# Side-chain chemistry at a minibinder interface with a FeoA domain

A site that mixes exposed nonpolar side chains with charged groups and open loop backbone poses a chemical problem: a binder must cover the greasy surface without leaving polar groups stripped of water and unpaired. The target here, a FeoA domain protein from Slackia, presents such a site to an 89-residue helical minibinder.

Target sequence: MEDTALSAGAHNASTGVSMPSMPLSFLHVNESATIVSIHADEKLHHHLENMGFVEGASVTIASQNAGNIIVQVKGASIGLDKNMARKIIVG

Starting binder sequence: MSEEELRRLAEARARVFKNYAKMVYGVDVELSAEDLRGKKSIDEQIELLYEILKKAEKKAGEDPEEEAELIKIIIRIILENGPAIAAAN

Predicted complex (target, then binder):
Amino acid sequence: MEDTALSAGAHNASTGVSMPSMPLSFLHVNESATIVSIHADEKLHHHLENMGFVEGASVTIASQNAGNIIVQVKGASIGLDKNMARKIIVG
Amino acid sequence: MSEEELRRLAEARARVFKNYAKMVYGVDVELSAEDLRGKKSIDEQIELLYEILKKAEKKAGEDPEEEAELIKIIIRIILENGPAIAAAN
């Protein structure tokens, strides 16, 4: 059950609403989110980590085309094919 | 859970899953909220959605052979977060 509401101490800033955990592909171009988890086998997981995809890192969608995504992470633009992209959960 | 809450849950899950299939796999899937509604366990819903996606991918010439388990983990996240994802979009 995903009922972890914002705490009363979250200030309810202008955006007010935290993002749910969702696949990276659900972000629109120019949206940013934080990597929550990566669900890949050990080899692919290590490869993604080497490119900067670690839990807690911020990512921004630079472009999307036919399931392929270019993201900005740690100041670099990284291309992800649909197989890699679908394994990354953001929030 | 009230009947209305169950209906809204199933509707959100179905909508989010159909969007996921289209955005990530480029396929349109046949899925109704009634397929998800009711007392089916989350594991049963995961198996149903996986079968639907795999069938659609096979028709489209994609090969999802890579990891049934990993794909089912993503489907679980969609089901568990469906209402929140639907509200955010």
């Amino acid at each position: 059950m995903e009922d972890t509401a914002l705490s009363a101490g979250a200030h309810n800033a202008s955006t007010g609403v935290s993002m749910p955990s969702m696949p990276l592909s659900f972000l629109h171009v120019n949206e940013s989110a934080t990597i929550v988890s990566i669900h890949a086998d050990e080899k692919l997981h290590h490869h993604l980590e080497n490119m900067g995809f670690v839990e807690g890192a911020s990512v921004t969608i630079a472009s999307q085309n036919a399931g392929n995504i270019i993201v900005q992470v740690k100041g670099a633009s990284i291309g992800l094919d649909k197989n890699m992209a679908r394994k990354i959960i953001v929030g | 859970m009230s009947e209305e809450e169950l209906r809204r849950l199933a509707e959100a899950r179905a909508r989010v899953f159909k969007n996921y299939a289209k955005m990530v796999y480029g396929v349109d899937v046949e899925l109704s909220a009634e397929d998800l509604r009711g007392k089916k366990s989350i594991d049963e819903q995961i198996e149903l959605l996986y079968e639907i996606l795999k069938k659609a991918e096979k028709k489209a010439g994609e090969d999802p052979e890579e990891e049934a388990e990993l794909i089912k983990i993503i489907i679980r996240i969609i089901l568990e977060n469906g209402p929140a994802i639907a509200a955010a979009n």

All structures are computed models of the bound pair, and every outcome is a prediction drawn from them rather than a measurement.

At the start, binder helix 1 lies against target Pro23, Phe26 and Arg86, while binder helix 4 runs from target Lys87 past His39 to the loop around Pro20. Each round edits the baseline, meaning the best design so far, and edits carry forward only where stated.

## The Phe26 patch and the His39 edge

Round 1 puts methionine in place of Val16 and glutamine in place of Asn81, and the pair is predicted to destabilize the complex. In the baseline, binder Val16 rests on target Phe26 and binder Asn81 on target Ser21. The longer side chains may fit poorly, but the variant cannot be placed reliably on the target, and neither edit can be singled out.

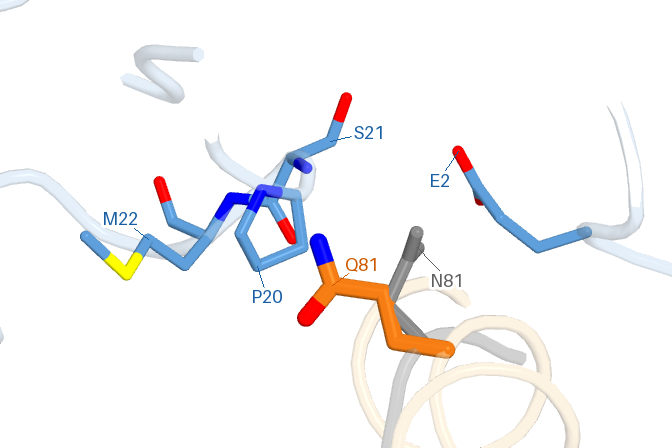
Glutamine (orange) in place of Asn81 (gray), laid onto the earlier design's pose, with target Pro20, Ser21 and Met22 (blue). Each close-up shows one of several predicted models, with close polar atoms joined by dashes; the text goes by what most predictions agree on, which may be fewer bonds.

In round 2, leucine in place of Ile73 leaves predicted stability about the same. Either isomer lies against target His39, suggesting that the branching of this side chain matters little. Binder Tyr25 loses its hydrogen bond to target Arg86 at no evident net cost.

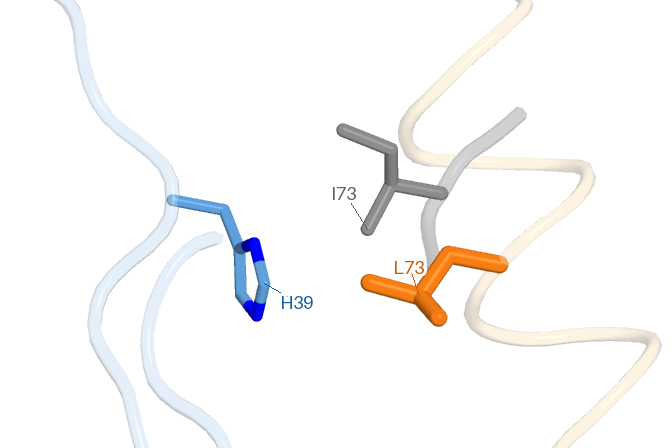
Leucine in place of Ile73, with target His39.

## The Pro20 loop and Glu31

Round 3 introduces arginine in place of Ala88, which is predicted to stabilize the complex greatly. Alanine makes no lasting contact, whereas arginine lies along target Pro20 and Met22, hydrogen-bonds to the backbone of Phe26 and forms a salt bridge with Glu31. Its hydrocarbon stem and charged tip appear to suit a nonpolar surface with polar groups just beyond. Elsewhere, binder Met23 reaches target Ser25, and binder Asn81 hydrogen-bonds to the target Ser21 backbone. This variant becomes the baseline.

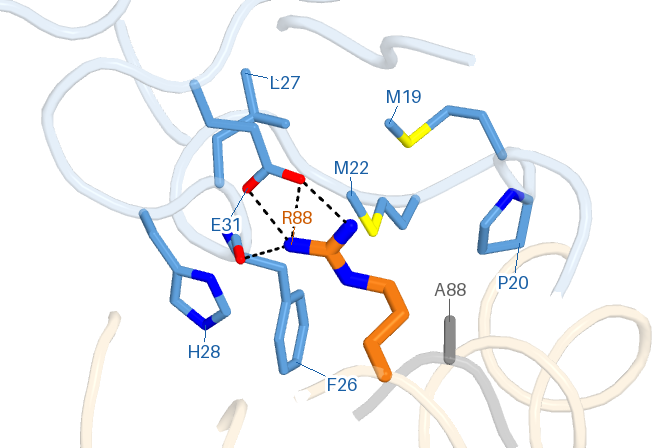
Arginine in place of Ala88, with target Pro20, Met22, Phe26 and Glu31.

Threonine in place of Arg88 and leucine in place of Asn89, combined in round 4, are predicted to destabilize the complex severely. Threonine only grazes target Met22, giving up arginine's salt bridge and backbone hydrogen bond. Binder position 89 trades a faint contact with target His28 for packing against Phe26, and binder Glu67 pairs with target Arg86. Losing arginine probably outweighs these gains, although this round does not separate the edits.

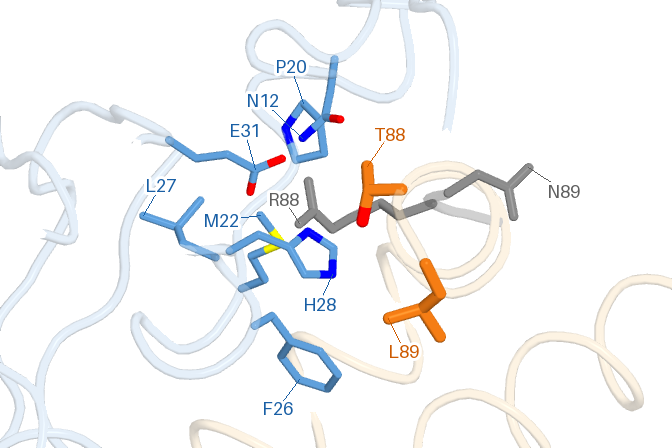
Threonine in place of Arg88 and leucine in place of Asn89, with target Met22, Phe26, His28 and Glu31.

Round 5 pairs serine in place of Met23 with phenylalanine in place of Ala84, and is predicted to destabilize the complex. Serine loses methionine's hold on target Ser25 and Phe26, while phenylalanine keeps target Pro20 and adds target Met19. The binder also shifts, gaining some contacts while its Tyr20 and Ile78 leave target Pro23. Lost packing, added bulk or both could be responsible.

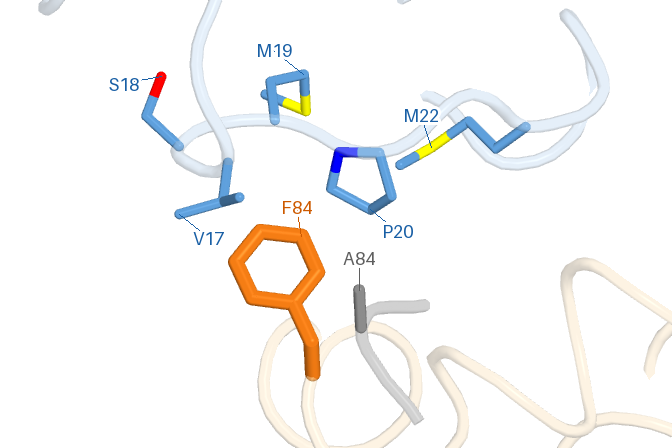
Phenylalanine in place of Ala84, with target Met19, Pro20 and Met22.

## Where helix 1 meets target Asn83 and Ser25

Glutamine in place of Val24, in round 6, is predicted to stabilize the complex. Valine touches only target Arg86. Glutamine keeps that contact, hydrogen-bonds to target Asn83 and lies against Lys82, to which its backbone also hydrogen-bonds. A longer side chain ending in an amide seems better matched to this polar helix. Among the surrounding adjustments, binder Tyr20 leaves target Pro23 and hydrogen-bonds to Arg86, which binder Ile74 now contacts too. Gln24 joins Arg88 in the baseline.

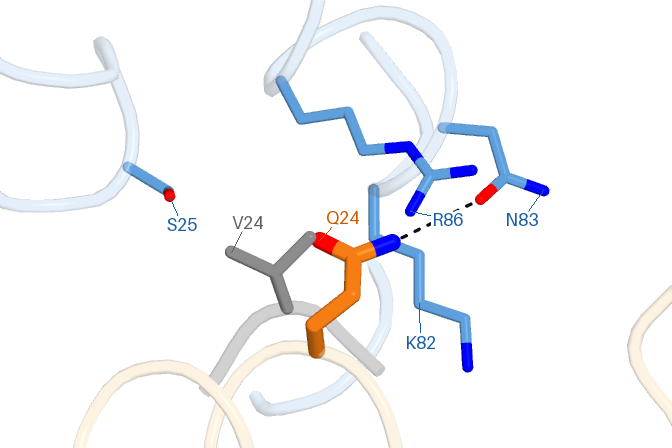
Glutamine in place of Val24, with target Lys82, Asn83 and Arg86.

With glutamine in place of Met23, round 7 is predicted to leave the complex about as stable as before. Methionine covers target Ser25 and Phe26; glutamine leaves the ring but hydrogen-bonds to target Gln64 and to the side chain and backbone of Ser25. The new bonds may only repay the lost packing and the cost of taking an amide out of water.

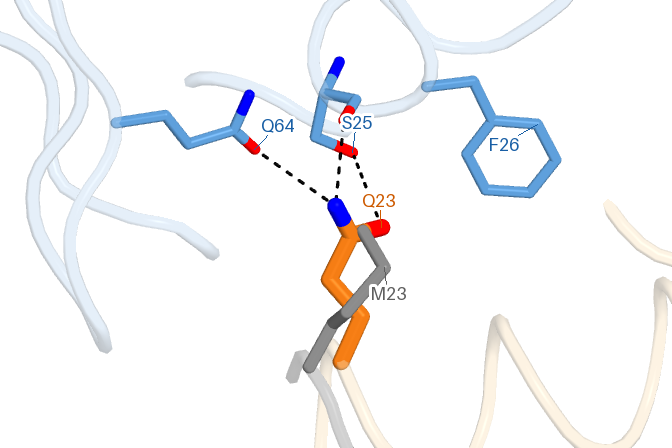
Glutamine in place of Met23, with target Ser25, Phe26 and Gln64.

## Along helix 4 to the binder's tail

Round 8 combines arginine in place of Leu9 with leucine in place of Arg88, and a large destabilization is predicted. Binder Leu9 has no consistent target contact, and leucine at 88 cannot reproduce arginine's bonds to target Glu31 and the Phe26 backbone. A charge at position 9 might also disturb the binder's own fold, but the model yields no trustworthy bound arrangement to inspect.

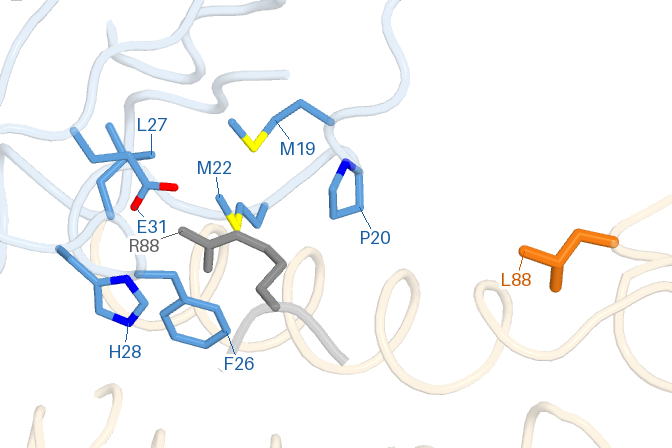
Leucine in place of Arg88, laid onto the earlier design's pose, with target Pro20, Met22, Phe26 and Glu31.

In round 9, lysine in place of Arg88 is predicted to destabilize the complex. Lysine retains the salt bridge to target Glu31 and the contact with Met22, but touches target Met19 instead of Pro20 and lacks the hydrogen bond to the Phe26 backbone. Positive charge alone thus seems insufficient: arginine's broad guanidinium group can serve several acceptors at once.

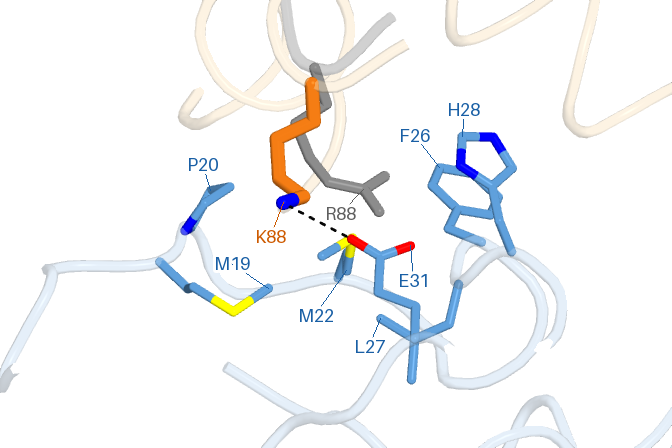
Lysine in place of Arg88, with target Met19, Met22, Phe26 and Glu31.

Lysine in place of Ile74, the edit in round 10, is predicted to destabilize the complex sharply. Isoleucine sits against target Arg86, and the variant has no dependable binding pose. A plausible cause is that lysine brings a positive charge beside that arginine while removing a compact nonpolar support.

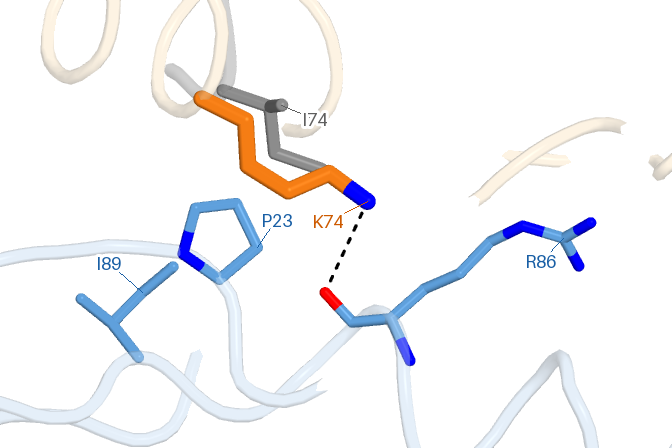
Lysine in place of Ile74, with target Pro23, Arg86 and Ile89.

Round 11 tests glutamate in place of Ile73 with threonine in place of Asn81, which together are predicted to destabilize the complex greatly. The positions keep their respective contacts with target His39 and Pro20, and threonine hydrogen-bonds to the target Ser21 backbone. The losses lie farther away: binder Tyr20's hydrogen bond to target Arg86, and both Gln24's packing and Glu62's salt bridge from the binder to target Lys82. The local contacts do not explain so large an effect.

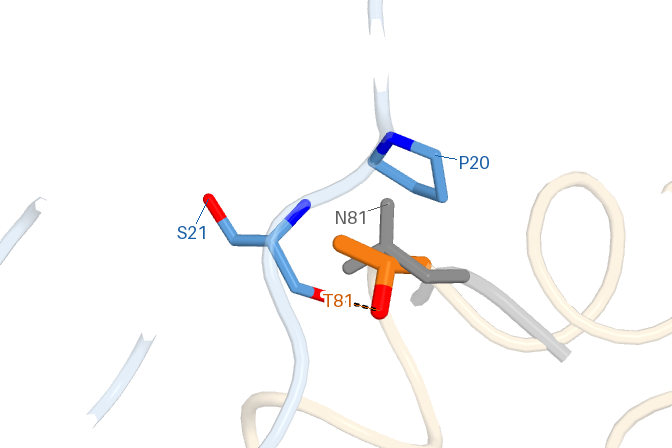
Threonine in place of Asn81, with target Pro20 and Ser21.

For serine in place of Asn89, in round 12, predicted stability is essentially unchanged. The baseline asparagine hydrogen-bonds to target His28, whereas serine finds no regular partner. A bond made by the binder's terminal residue, probably mobile and exposed to water, appears to be worth little.

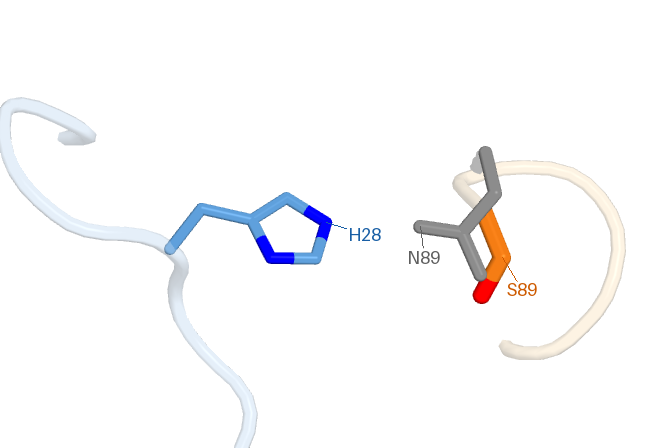
Serine in place of Asn89, with target His28.

Round 13 puts glutamate in place of Arg88 and is predicted to destabilize the complex severely. None of arginine's contacts persists, and a new one between binder Ile74 and target Pro23 does not compensate. The carboxylate is probably repelled by target Glu31, and it cannot donate a hydrogen bond to the target backbone.

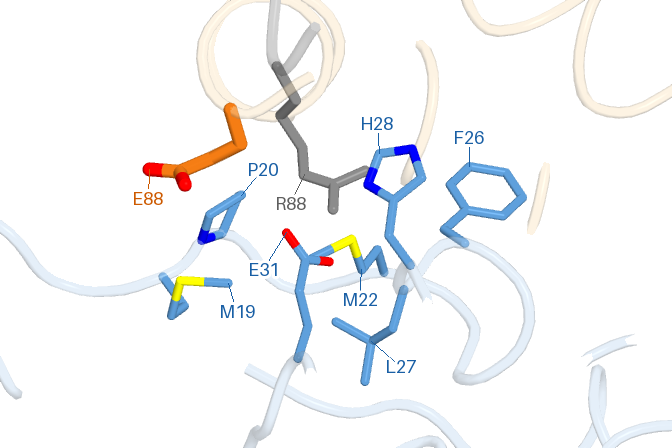
Glutamate in place of Arg88, with target Pro20, Met22, Phe26 and Glu31.

In round 14, leucine in place of Arg88, now alone, is predicted to destabilize the complex. Leucine still covers target Pro20 and Met22 but makes none of arginine's polar bonds, and binder Tyr20 loses its hydrogen bond to target Arg86. The retained packing may explain why leucine costs less than glutamate. The larger penalty in round 8 suggests that arginine at binder position 9 adds harm there.

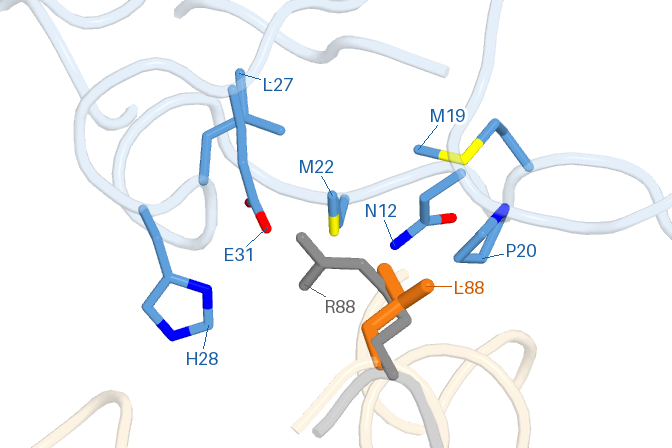
Leucine in place of Arg88, with target Pro20, Met22 and Glu31.

## Around target Arg86, Phe26 and Pro20

Round 15 brings methionine in place of Asn19 and aspartate in place of Ile71, a pair predicted to stabilize the complex. Binder Asn19 has no sustained contact, but methionine reaches target Phe26, offering a flexible, polarizable surface to the ring. Binder Ile71 merely brushes target Arg86, whereas aspartate forms a salt bridge with it. Binder Ile77 also gains target Ser21, while the bridge from binder Glu62 to target Lys82 disappears. Either edit or both could supply the benefit, and both enter the baseline.

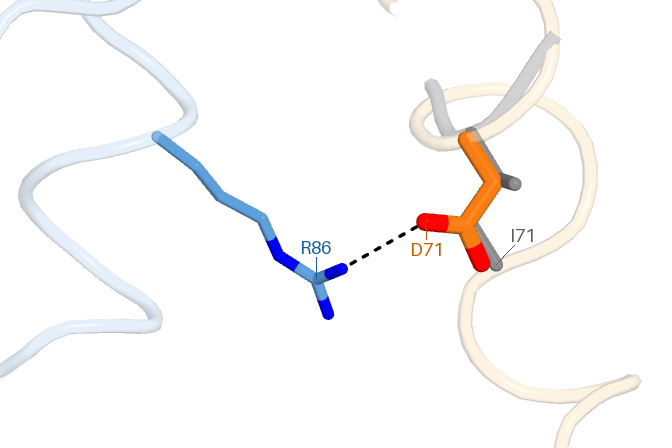
Aspartate in place of Ile71, with target Arg86.

Leucine in place of Ile78, in round 16, is predicted neither to stabilize nor to destabilize the complex appreciably. Isoleucine does not consistently touch the target in this baseline, while leucine reaches target Phe26. That ring is already well covered, so further packing may add little.

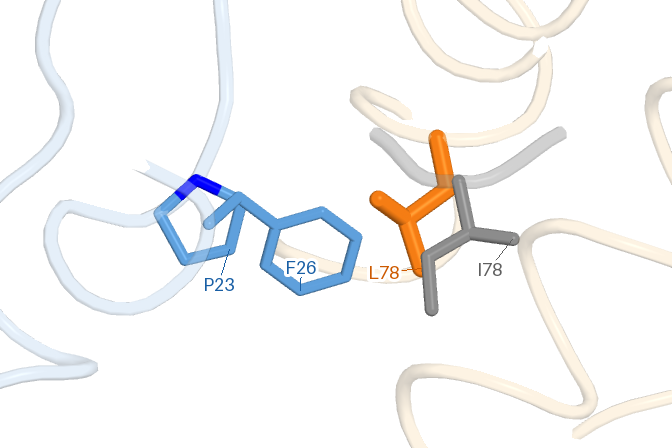
Leucine in place of Ile78, with target Pro23 and Phe26.

Round 17 tests leucine in place of Ile85, with a neutral predicted effect on stability. Both residues nestle against target Pro20, Met22 and Phe26, suggesting that nonpolar bulk matters more here than exact shape. Binder Asn81 loses its packing and hydrogen bond with target Ser21 without a clear penalty.

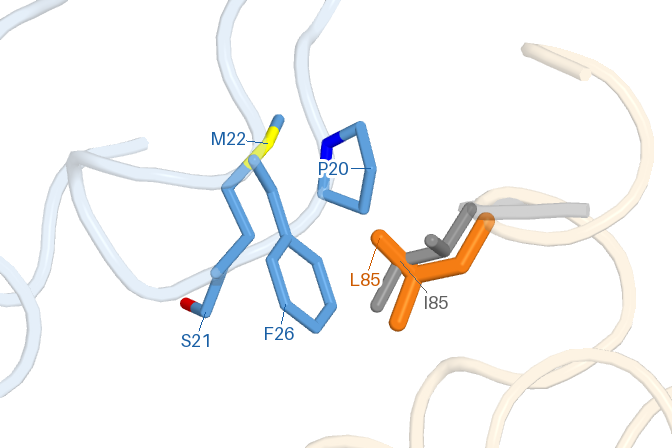
Leucine in place of Ile85, with target Pro20, Ser21, Met22 and Phe26.

In round 18, serine in place of Ile73 and lysine in place of Ala84 are predicted to destabilize the complex. Serine scarcely reaches target His39, where isoleucine packs, while lysine keeps alanine's contact with target Pro20. Binder Ile77 and Asn81 both let go of target Ser21. Reduced nonpolar cover of His39 would also fit rounds 2 and 11, but the lysine may contribute.

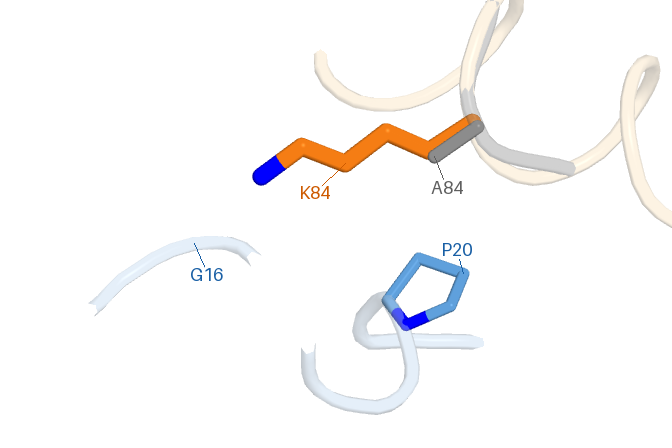
Lysine in place of Ala84, with target Gly16 and Pro20.

## The interface as a whole

The best design is that of round 15, predicted to form a far more stable complex than the starting binder. It carries methionine in place of Asn19, glutamine in place of Val24, aspartate in place of Ile71 and arginine in place of Ala88.

Final binder sequence: MSEEELRRLAEARARVFKMYAKMQYGVDVELSAEDLRGKKSIDEQIELLYEILKKAEKKAGEDPEEEAELDKIIIRIILENGPAIAARN

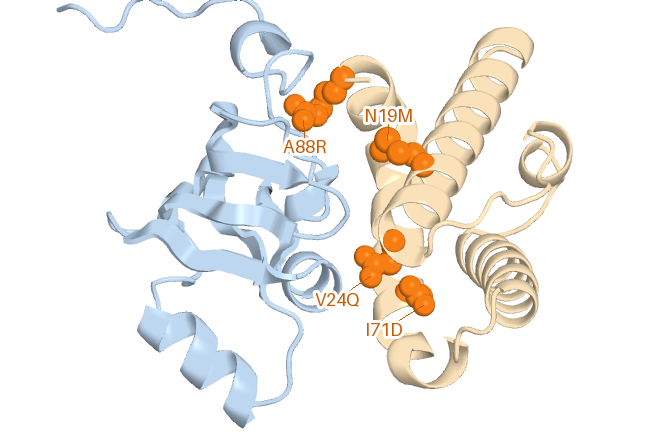
The whole final complex, with the target pale blue, the binder pale orange and side chains that differ from the start as orange spheres.

The predictions most clearly favor arginine at binder position 88, where it covers target Pro20 and Met22 while bonding to Glu31 and the Phe26 backbone. Lysine and leucine each do only part of this job. Opposite target Lys82, Asn83 and Arg86, the favored binder residues are a hydrogen-bonding glutamine at 24 and a nonpolar isoleucine at 74. Aspartate at 71, facing target Arg86, and methionine at 19, facing target Phe26, are supported as a pair.

Binder Val16, Tyr20, Met23 and Ile85 complete the cover over target Phe26. There is latitude for leucine at binder position 73, 78 or 85, glutamine at 23 and serine at 89, each tested singly. The predictions argue most strongly against an acid at 88 or lysine at 74, each of which would face a like charge. On the weaker evidence of paired edits, they also favor keeping binder position 73 nonpolar and 84 small, and retaining Leu9.